# Side-chain requirements for a minibinder against a DUF1643 protein

The target is a DUF1643 domain-containing protein from Microbacteriaceae.

Target sequence: MTTESIYANTLDNSARFLLGTEGENPLIVVGVNPSTAAPGDLDLTVTKVTEFARRNNFDSWVMLNLYPQRSTDPTDMHDVLDPALQAENERHIAAFINGRPLTILAAWGELMDSRPYLPTLLAGILTLPELSNCTWMSIDELTATGHPRHPSRAGYDWPLRPFDVVPYLAIVTARAEAKAKRRSGRAATLPRT

Starting binder sequence: MVETYEFGGDLLFVLPSGKAMIVRREPGSMAVANSKGFKDYEYSSDEDFERQVEELLEELERE

Predicted starting complex, target first:
């Protein structure tokens, strides 16, 4: 049996858009940003995702990220969103999902709060028509601060539960905008009541 | 009051109830996502876009 790795990246490998295994019914896992690990490296997250997918009757898995910049430490993520990386990330995500009715596990944890542009990236992903048939899930209950759990912080027997991602986006967006208001004193407005 | 957030080309509308709707606008069409799922709509003008967004928000509020 041949086990092929899915890996999509920039030429200089500074960004990674897809990492996973081939299959017909993959579990889609969305984290914050990719680590610097390459295919074939030992990775606790990969180990956990592989076993979690197997136990929940998925034949494969693919990890996506809100932001595709490779970094071992979240503090090294860009301070300002690179729109070209966002657009390229969305293109890879859309092309891979391609309208299939897949299960998407929200897996970014509390790191959603680590950069003010992460809600923007989630918003962009949610508007991709290729994801319209997907079902969003999280592991068990949300964290005490309202975030979906990362598999490394969960037991293998914990259930997948429906995750209401659009109301979640509203909460984390308001949190990020409140922080920006304290520094700048302005909220975004739409010229319609 | 409806709170509105902009993310470049995307708009997020948040109702006082906490219900929310995100819209990605394209020329002549918009992708709309809320708790009921995803749907595409067509519009003919800026005024028609705004009218349809208002109608969708009113429907969301009634749910």
């Amino acid at each position: 049996m041949t086990t092929e790795s899915i890996y999509a990246n920039t030429l200089d490998n500074s960004a990674r858009f897809l990492l996973g295994t081939e299959g017909e019914n993959p579990l889609i896992v969305v984290g914050v940003n990719p680590s610097t690990a390459a295919p074939g490296d030992l990775d606790l997250t990969v180990t956990k995702v592989t076993e979690f997918a197997r136990r929940n009757n998925f034949d494969s898995w693919v990890m996506l990220n809100l932001y595709p910049q490779r970094s071992t430490d979240p503090t090294d993520m860009h301070d300002v969103l690179d729109p070209a990386l966002q657009a390229e990330n969305e293109r890879h995500i859309a092309a891979f999902i391609n309208g299939r009715p897949l299960t998407i596990l929200a897996a970014w944890g509390e790191l959603m709060d680590s950069r003010p542009y992460l809600p923007t990236l989630l918003a962009g992903i949610l508007t991709l028509p290729e994801l319209s048939n997907c079902t969003w899930m999280s592991i068990d209950e949300l964290t005490a601060t309202g975030h979906p759990r990362h598999p490394s912080r969960a037991g293998y027997d914990w259930p997948l539960r429906p995750f209401d991602v659009v109301p979640y986006l509203a909460i984390v967006t308001a949190r990020a905008e409140a922080k920006a208001k304290r520094r700048s004193g302005r909220a975004a407005t739409l010229p319609r009541t | 009051m409806v709170e509105t957030y902009e993310f470049g080309g995307d708009l997020l509308f948040v109702l006082p109830s906490g219900k929310a709707m995100i819209v990605r606008r394209e020329p002549g069409s918009m992708a709309v996502a809320n708790s009921k799922g995803f749907k595409d709509y067509e519009y003919s003008s800026d005024e028609d876009f705004e009218r349809q967004v208002e109608e969708l928000l009113e429907e969301l509020e009634r749910e």

The site is mostly helical and takes in target Gln86 and Glu90, with parts of the stretches from Pro119 to Ser132 and from Asp164 to Glu177. The starting design is a 63-residue minibinder that cannot be placed reliably on the target. All structures and outcomes here are computed, with each effect judged at a predicted interface rather than measured. Each round makes one substitution in the working design, the best binder so far.

## Round 1: Arg24Tyr

Arg24Tyr, in the binder's third strand, is predicted to be harmful. A flexible, positively charged side chain gives way to a neutral aromatic ring. Neither version has a dependable position on the target, so contacts cannot explain the difference, and Arg24 stays.

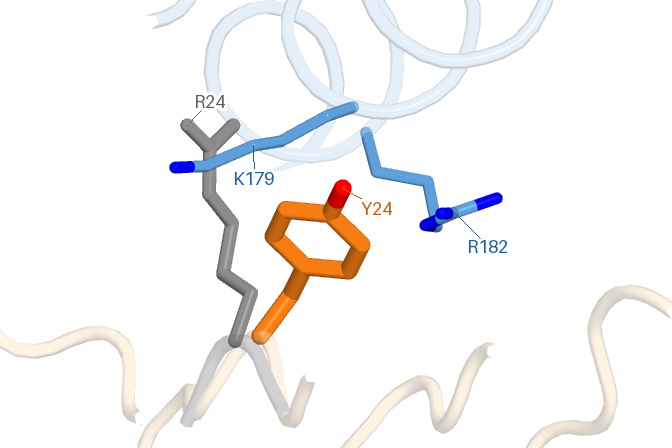
Arg24Tyr near target Lys179 and Arg182, with the old binder laid onto the new pose (old side chain gray, new one orange, target residues blue). Throughout, dashed lines are the polar contacts of just the one model drawn; the text goes by what most predictions agree on, which may be fewer bonds.

## Round 2: Phe38Val

With Phe38Val, in the fifth strand, the design is expected to be a much stronger binder. The previously uncertain complex becomes well defined, with Val38 nestled against target Thr127, Leu128, Pro129 and Ser132. This patch probably has room for a compact hydrophobic group but not a phenyl ring. Val38 enters the working design.

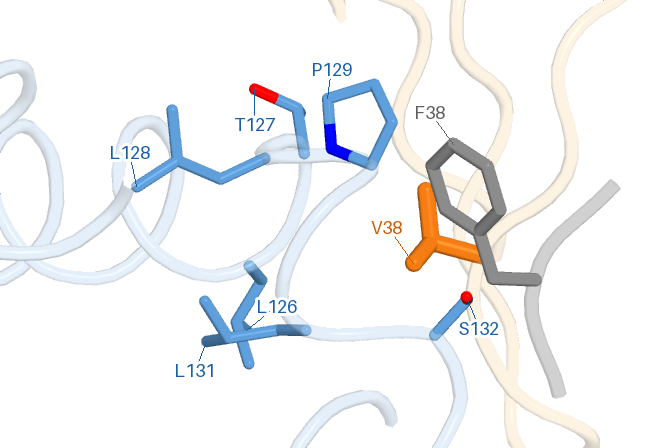
Phe38Val beside target Thr127, Leu128, Pro129 and Ser132.

## Round 3: Ala31Tyr

Ala31Tyr, in the fourth strand, is predicted to impair binding. Alanine rests against target Thr127, whereas tyrosine reaches to target Pro129, and binder Asp40 loses its own contact with that proline. The ring appears to displace a neighbor while giving up a close fit, so Ala31 is retained.

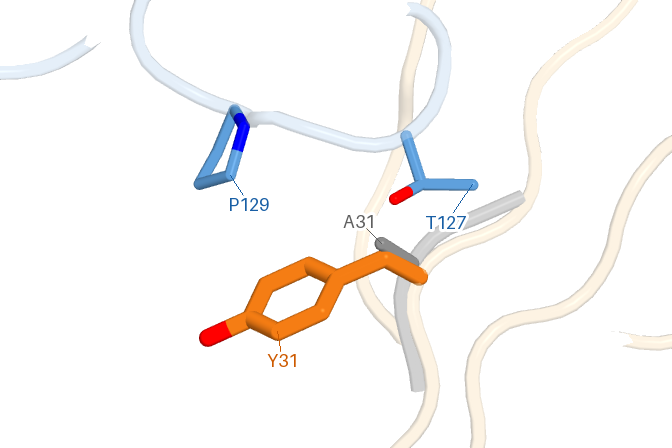
Ala31Tyr with target Thr127 and Pro129.

## Round 4: Ala20Lys

The prediction for Ala20Lys, in the third strand, is a much weaker binder. Alanine only grazes target Val166 and Ala170, yet with lysine the binder has no reliable placement. A long, charged side chain plausibly cannot fit so close to this nonpolar helix surface. Ala20 stays.

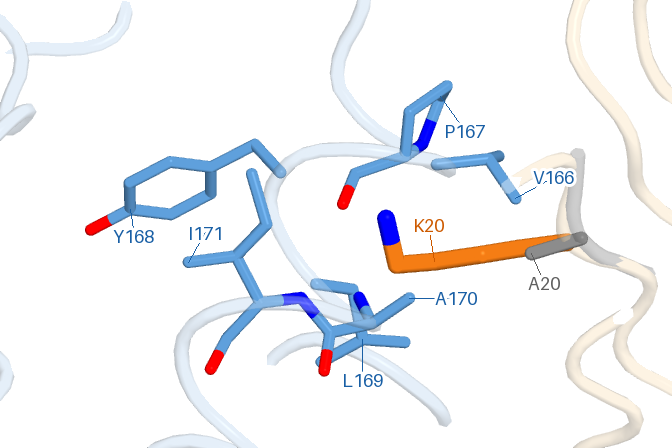
Ala20Lys laid onto the earlier design's pose, beside target Val166 through Ile171.

## Round 5: Leu12Tyr

Leu12Tyr, in the second strand, is predicted to be very harmful. Leucine lies against target Leu169 and Thr173, but the variant docks differently, with tyrosine meeting target Thr50. The original surface seems to suit an aliphatic side chain better than a larger ring with a polar tip. The working design keeps Leu12.

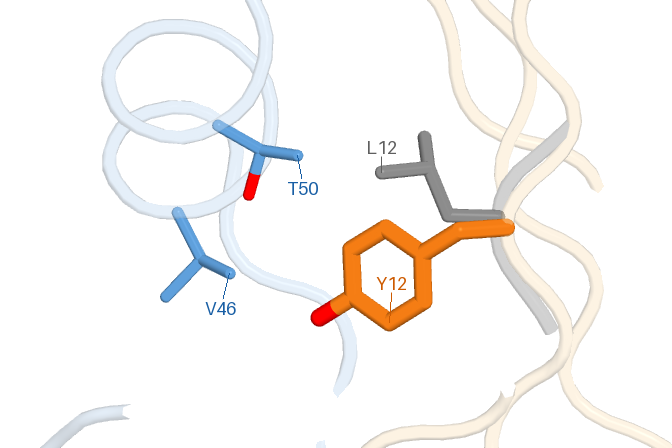
Leu12Tyr near target Val46 and Thr50, with the old binder laid onto the new pose.

## Round 6: Phe49Ile

Phe49Ile, in the binder's helix, greatly impairs predicted binding and is dropped. Neither residue makes a consistent contact with the target, so the interface offers no explanation. Phenylalanine may support the fold that holds the binding strands in place.

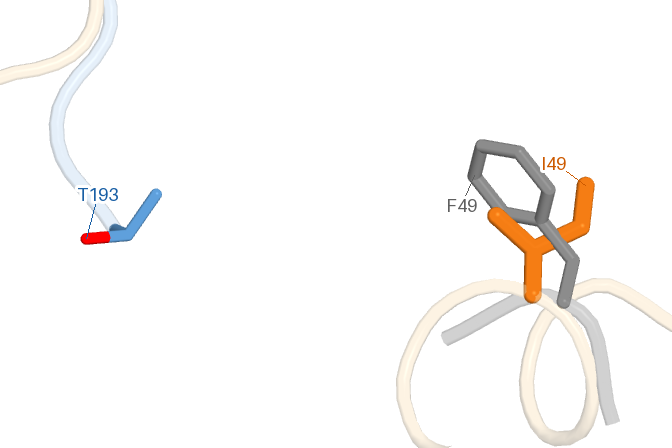
Phe49Ile with target Thr193.

## Round 7: Asn34Thr

Asn34Thr, in a binder loop, is predicted to be helpful and is carried forward. Both side chains merely brush target Val166, leaving the gain unexplained by contacts. A small, branched, polar residue might favor a useful loop shape.

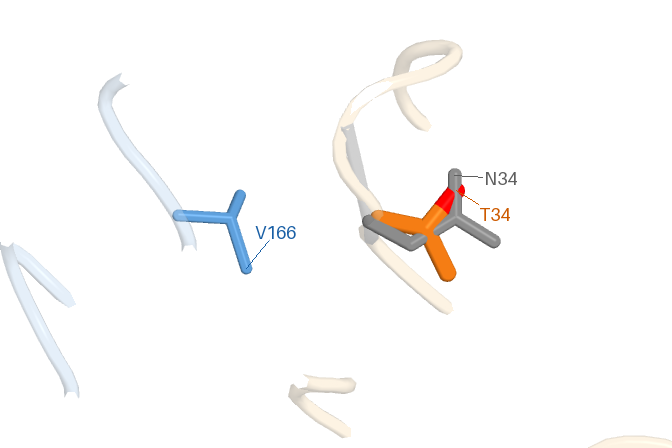
Asn34Thr beside target Val166.

## Round 8: Ser35Val

Ser35Val, in the same loop, is expected to give a far weaker binder. Serine's hydrogen bond to target Asp164 is exchanged for nonpolar contact with target Pro167. Binder Ile22 also loses its packing against target Ala123 and Val166, and binder Ala31 leaves target Thr127. The hydroxyl may help seat the whole sheet, and Ser35 stays.

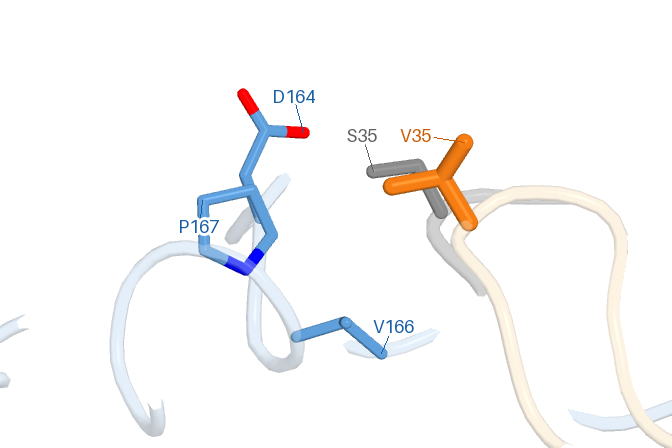
Ser35Val with target Asp164, Val166 and Pro167.

## Round 9: Ala20Ile

Ala20Ile is predicted to impair binding severely. Alanine's light touch on target Val166 and Ala170 again gives way to a complex with no trustworthy arrangement. Because hydrophobic isoleucine and charged lysine both fare badly, size is the likelier shared problem. Alanine remains.

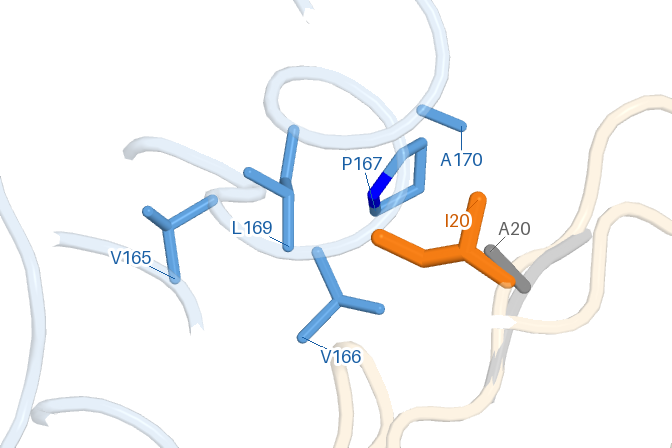
Ala20Ile laid onto the earlier design's pose, near target Val166, Leu169 and Ala170.

## Round 10: Ser35Met

A weaker binder is expected from Ser35Met. Methionine spreads along target Asp164, Val165, Val166 and Pro167 but gives up the hydrogen bond to the aspartate. Binder Val38 gains a backbone hydrogen bond to target Ser132 while losing its packing there and on target Leu128, and binder Ala31 parts from target Thr127. Broader contact at the loop apparently does not repay these losses, so serine is kept.

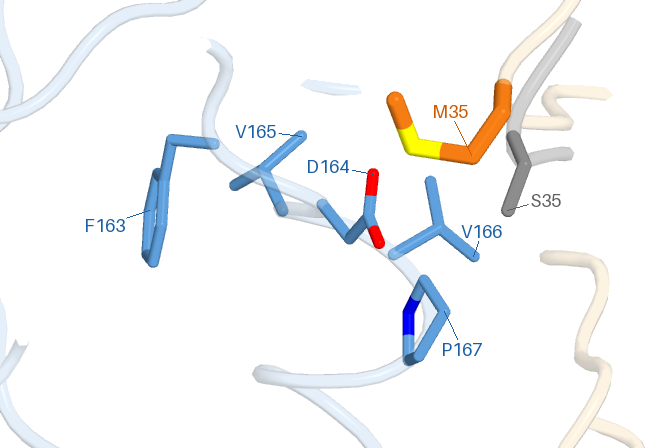
Ser35Met alongside target Phe163 through Pro167.

## Round 11: Ser35Asn

Ser35Asn is predicted to be harmful and is set aside. Although asparagine can donate hydrogen bonds, it does not reproduce the one to target Asp164 and only skims target Val166. Binder Ala31 again loses target Thr127. Polarity alone seems insufficient without serine's short reach.

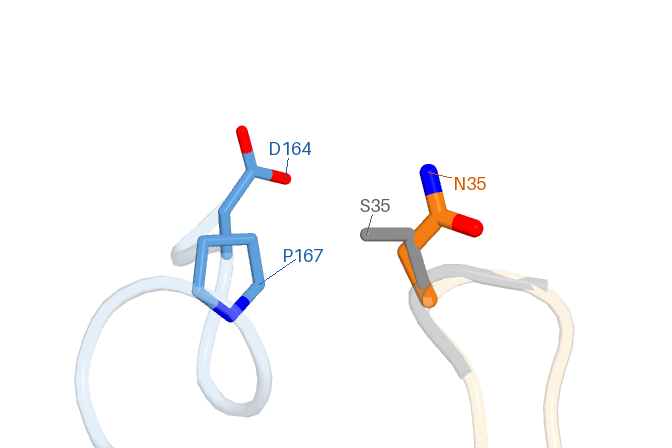
Ser35Asn with target Asp164 and Pro167.

## Round 12: Thr34Ile

Thr34Ile is expected to weaken binding sharply. Contact with target Val166 is marginal before and after, but binder Ala31 separates from target Thr127. Both side chains are branched, so the added bulk or missing hydroxyl may disturb the loop, though the contacts hardly explain so large an effect. Thr34 stays.

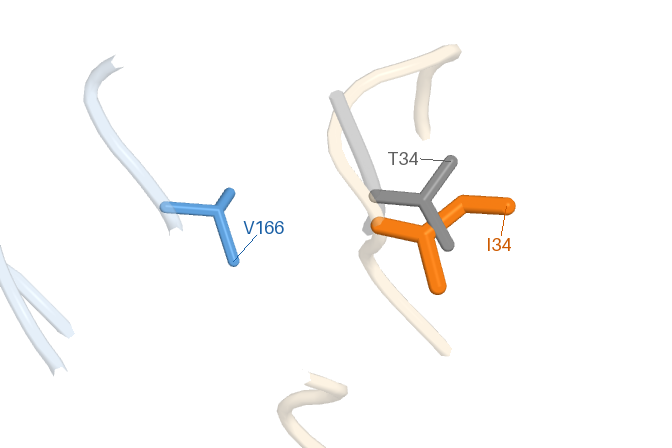
Thr34Ile beside target Val166.

## Round 13: Tyr5Asp

Tyr5Asp, in the first strand, is predicted to impair binding. Tyrosine covers target Thr173, Ala174 and Glu177, while aspartate loses that packing and puts a negative charge near the glutamate. Lost surface and repulsion probably both contribute. Tyr5 is retained.

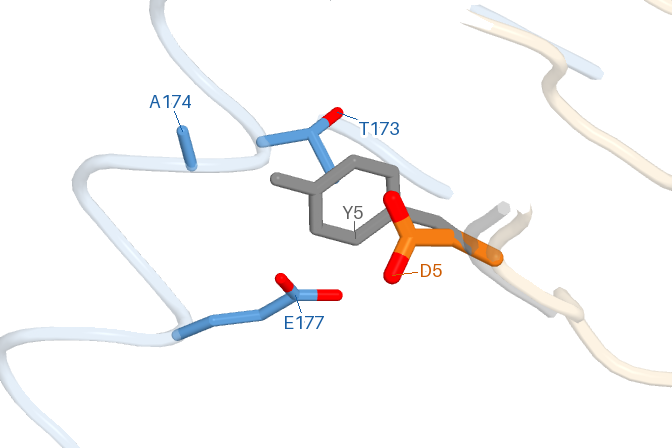
Tyr5Asp with target Thr173, Ala174 and Glu177.

## Round 14: Phe7Leu

Phe7Leu, also in the first strand, is predicted to improve binding. Leucine meets target Thr120, Ala123 and Thr173 just as phenylalanine does, so a change of partners cannot explain the gain. The smaller aliphatic side chain may settle more easily between the target helices. Leu7 joins the working design.

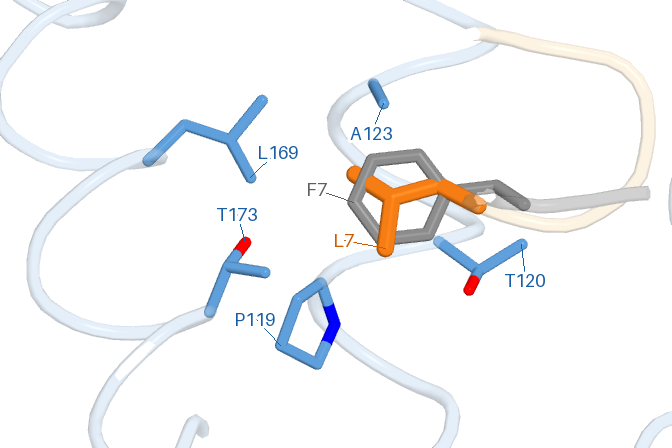
Phe7Leu among target Pro119, Thr120, Ala123, Leu169 and Thr173.

## Round 15: Glu55Lys

Glu55Lys, in the binder's helix, is predicted to be harmless, with no clear benefit. Neither side chain steadily engages the target, which probably explains why reversing the charge matters so little. The working design keeps Glu55.

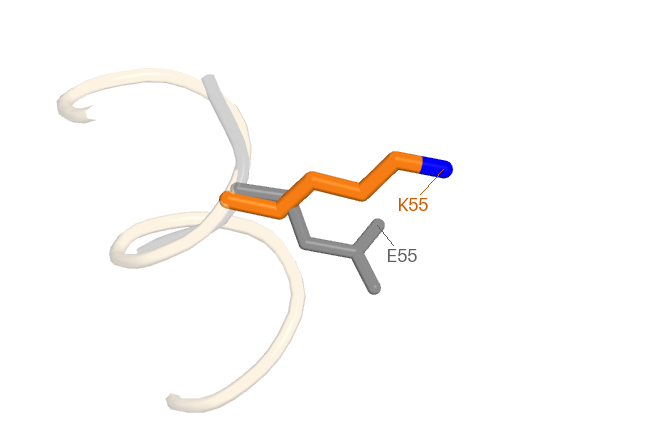
Glu55Lys, with no target residue near enough to draw.

## Round 16: Asp40Val

Asp40Val, in the fifth strand, leaves expected binding about the same and is not adopted. Both residues lean on target Pro129, suggesting that this contact does not depend on charge.

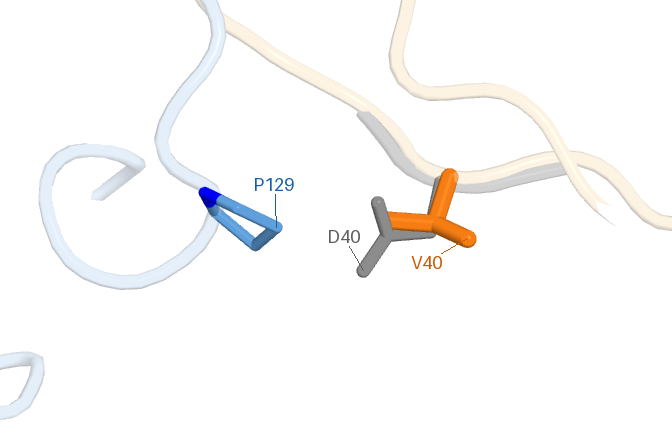
Asp40Val beside target Pro129.

## Round 17: Arg24Leu

Arg24Leu is predicted to be highly harmful. Arginine forms a salt bridge with target Glu90 and both hydrogen bonds to and lies against target Thr127. Leucine can make neither polar interaction, and the binder shifts to a different pose that puts it against target Ala174 and Arg175. Arg24 likely helps set the binder's orientation, and it stays.

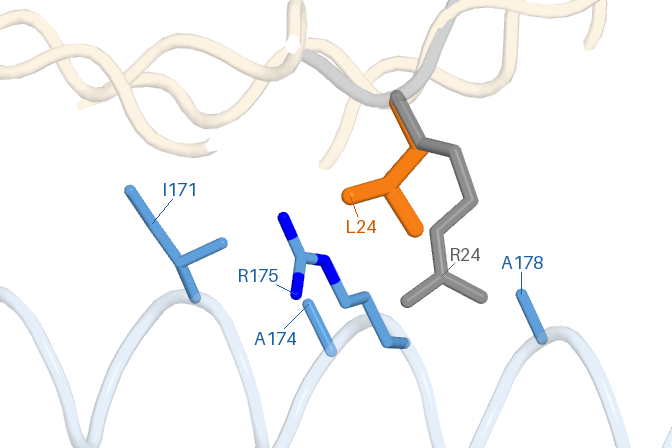
Arg24Leu near target Ile171, Ala174, Arg175 and Ala178, with the old binder laid onto the new pose.

## The best design and what the target favors

The best design carries Phe7Leu/Asn34Thr/Phe38Val. It has a confidently modelled interface and is expected to bind far more strongly than the start.

Final binder sequence: MVETYELGGDLLFVLPSGKAMIVRREPGSMAVATSKGVKDYEYSSDEDFERQVEELLEELERE

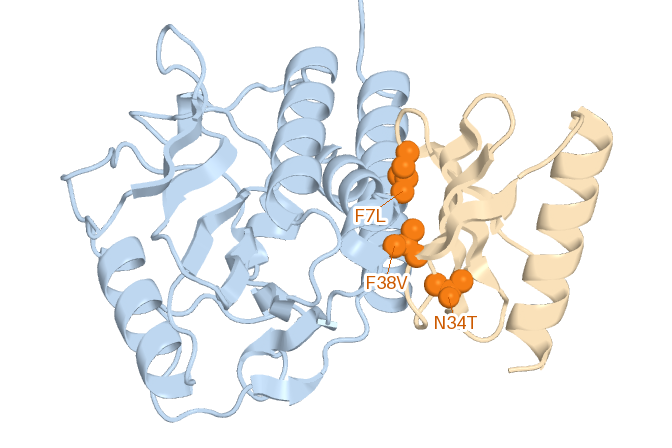
The whole final complex, with the target pale blue, the binder pale orange and the Phe7Leu/Asn34Thr/Phe38Val side chains as orange spheres.

The predictions favor a sheet that lays mostly aliphatic side chains across the target helices. Binder Leu7, Leu12, Val14, Ile22 and Ala33 cover the surface around target Ala123, Leu126, Leu169 and Ala170, although the last three of those binder positions are untested. Binder Val38 fits beside target Leu128 and Pro129, and binder Tyr5 covers the helix near target Ala174.

They also favor specific polar anchors: binder Arg24 for target Glu90 and Thr127, and binder Ser35 for target Asp164. In the binder, Thr34 and Phe49 are preferred despite little or no direct contact, while positions 40 and 55 tolerate the changes tried.

By these predictions, a binder should avoid bulk in place of Ala20 or Ala31, the aromatic rings tried at positions 7, 12 and 38, negative charge near target Glu177, and trading either polar anchor for hydrophobic contact.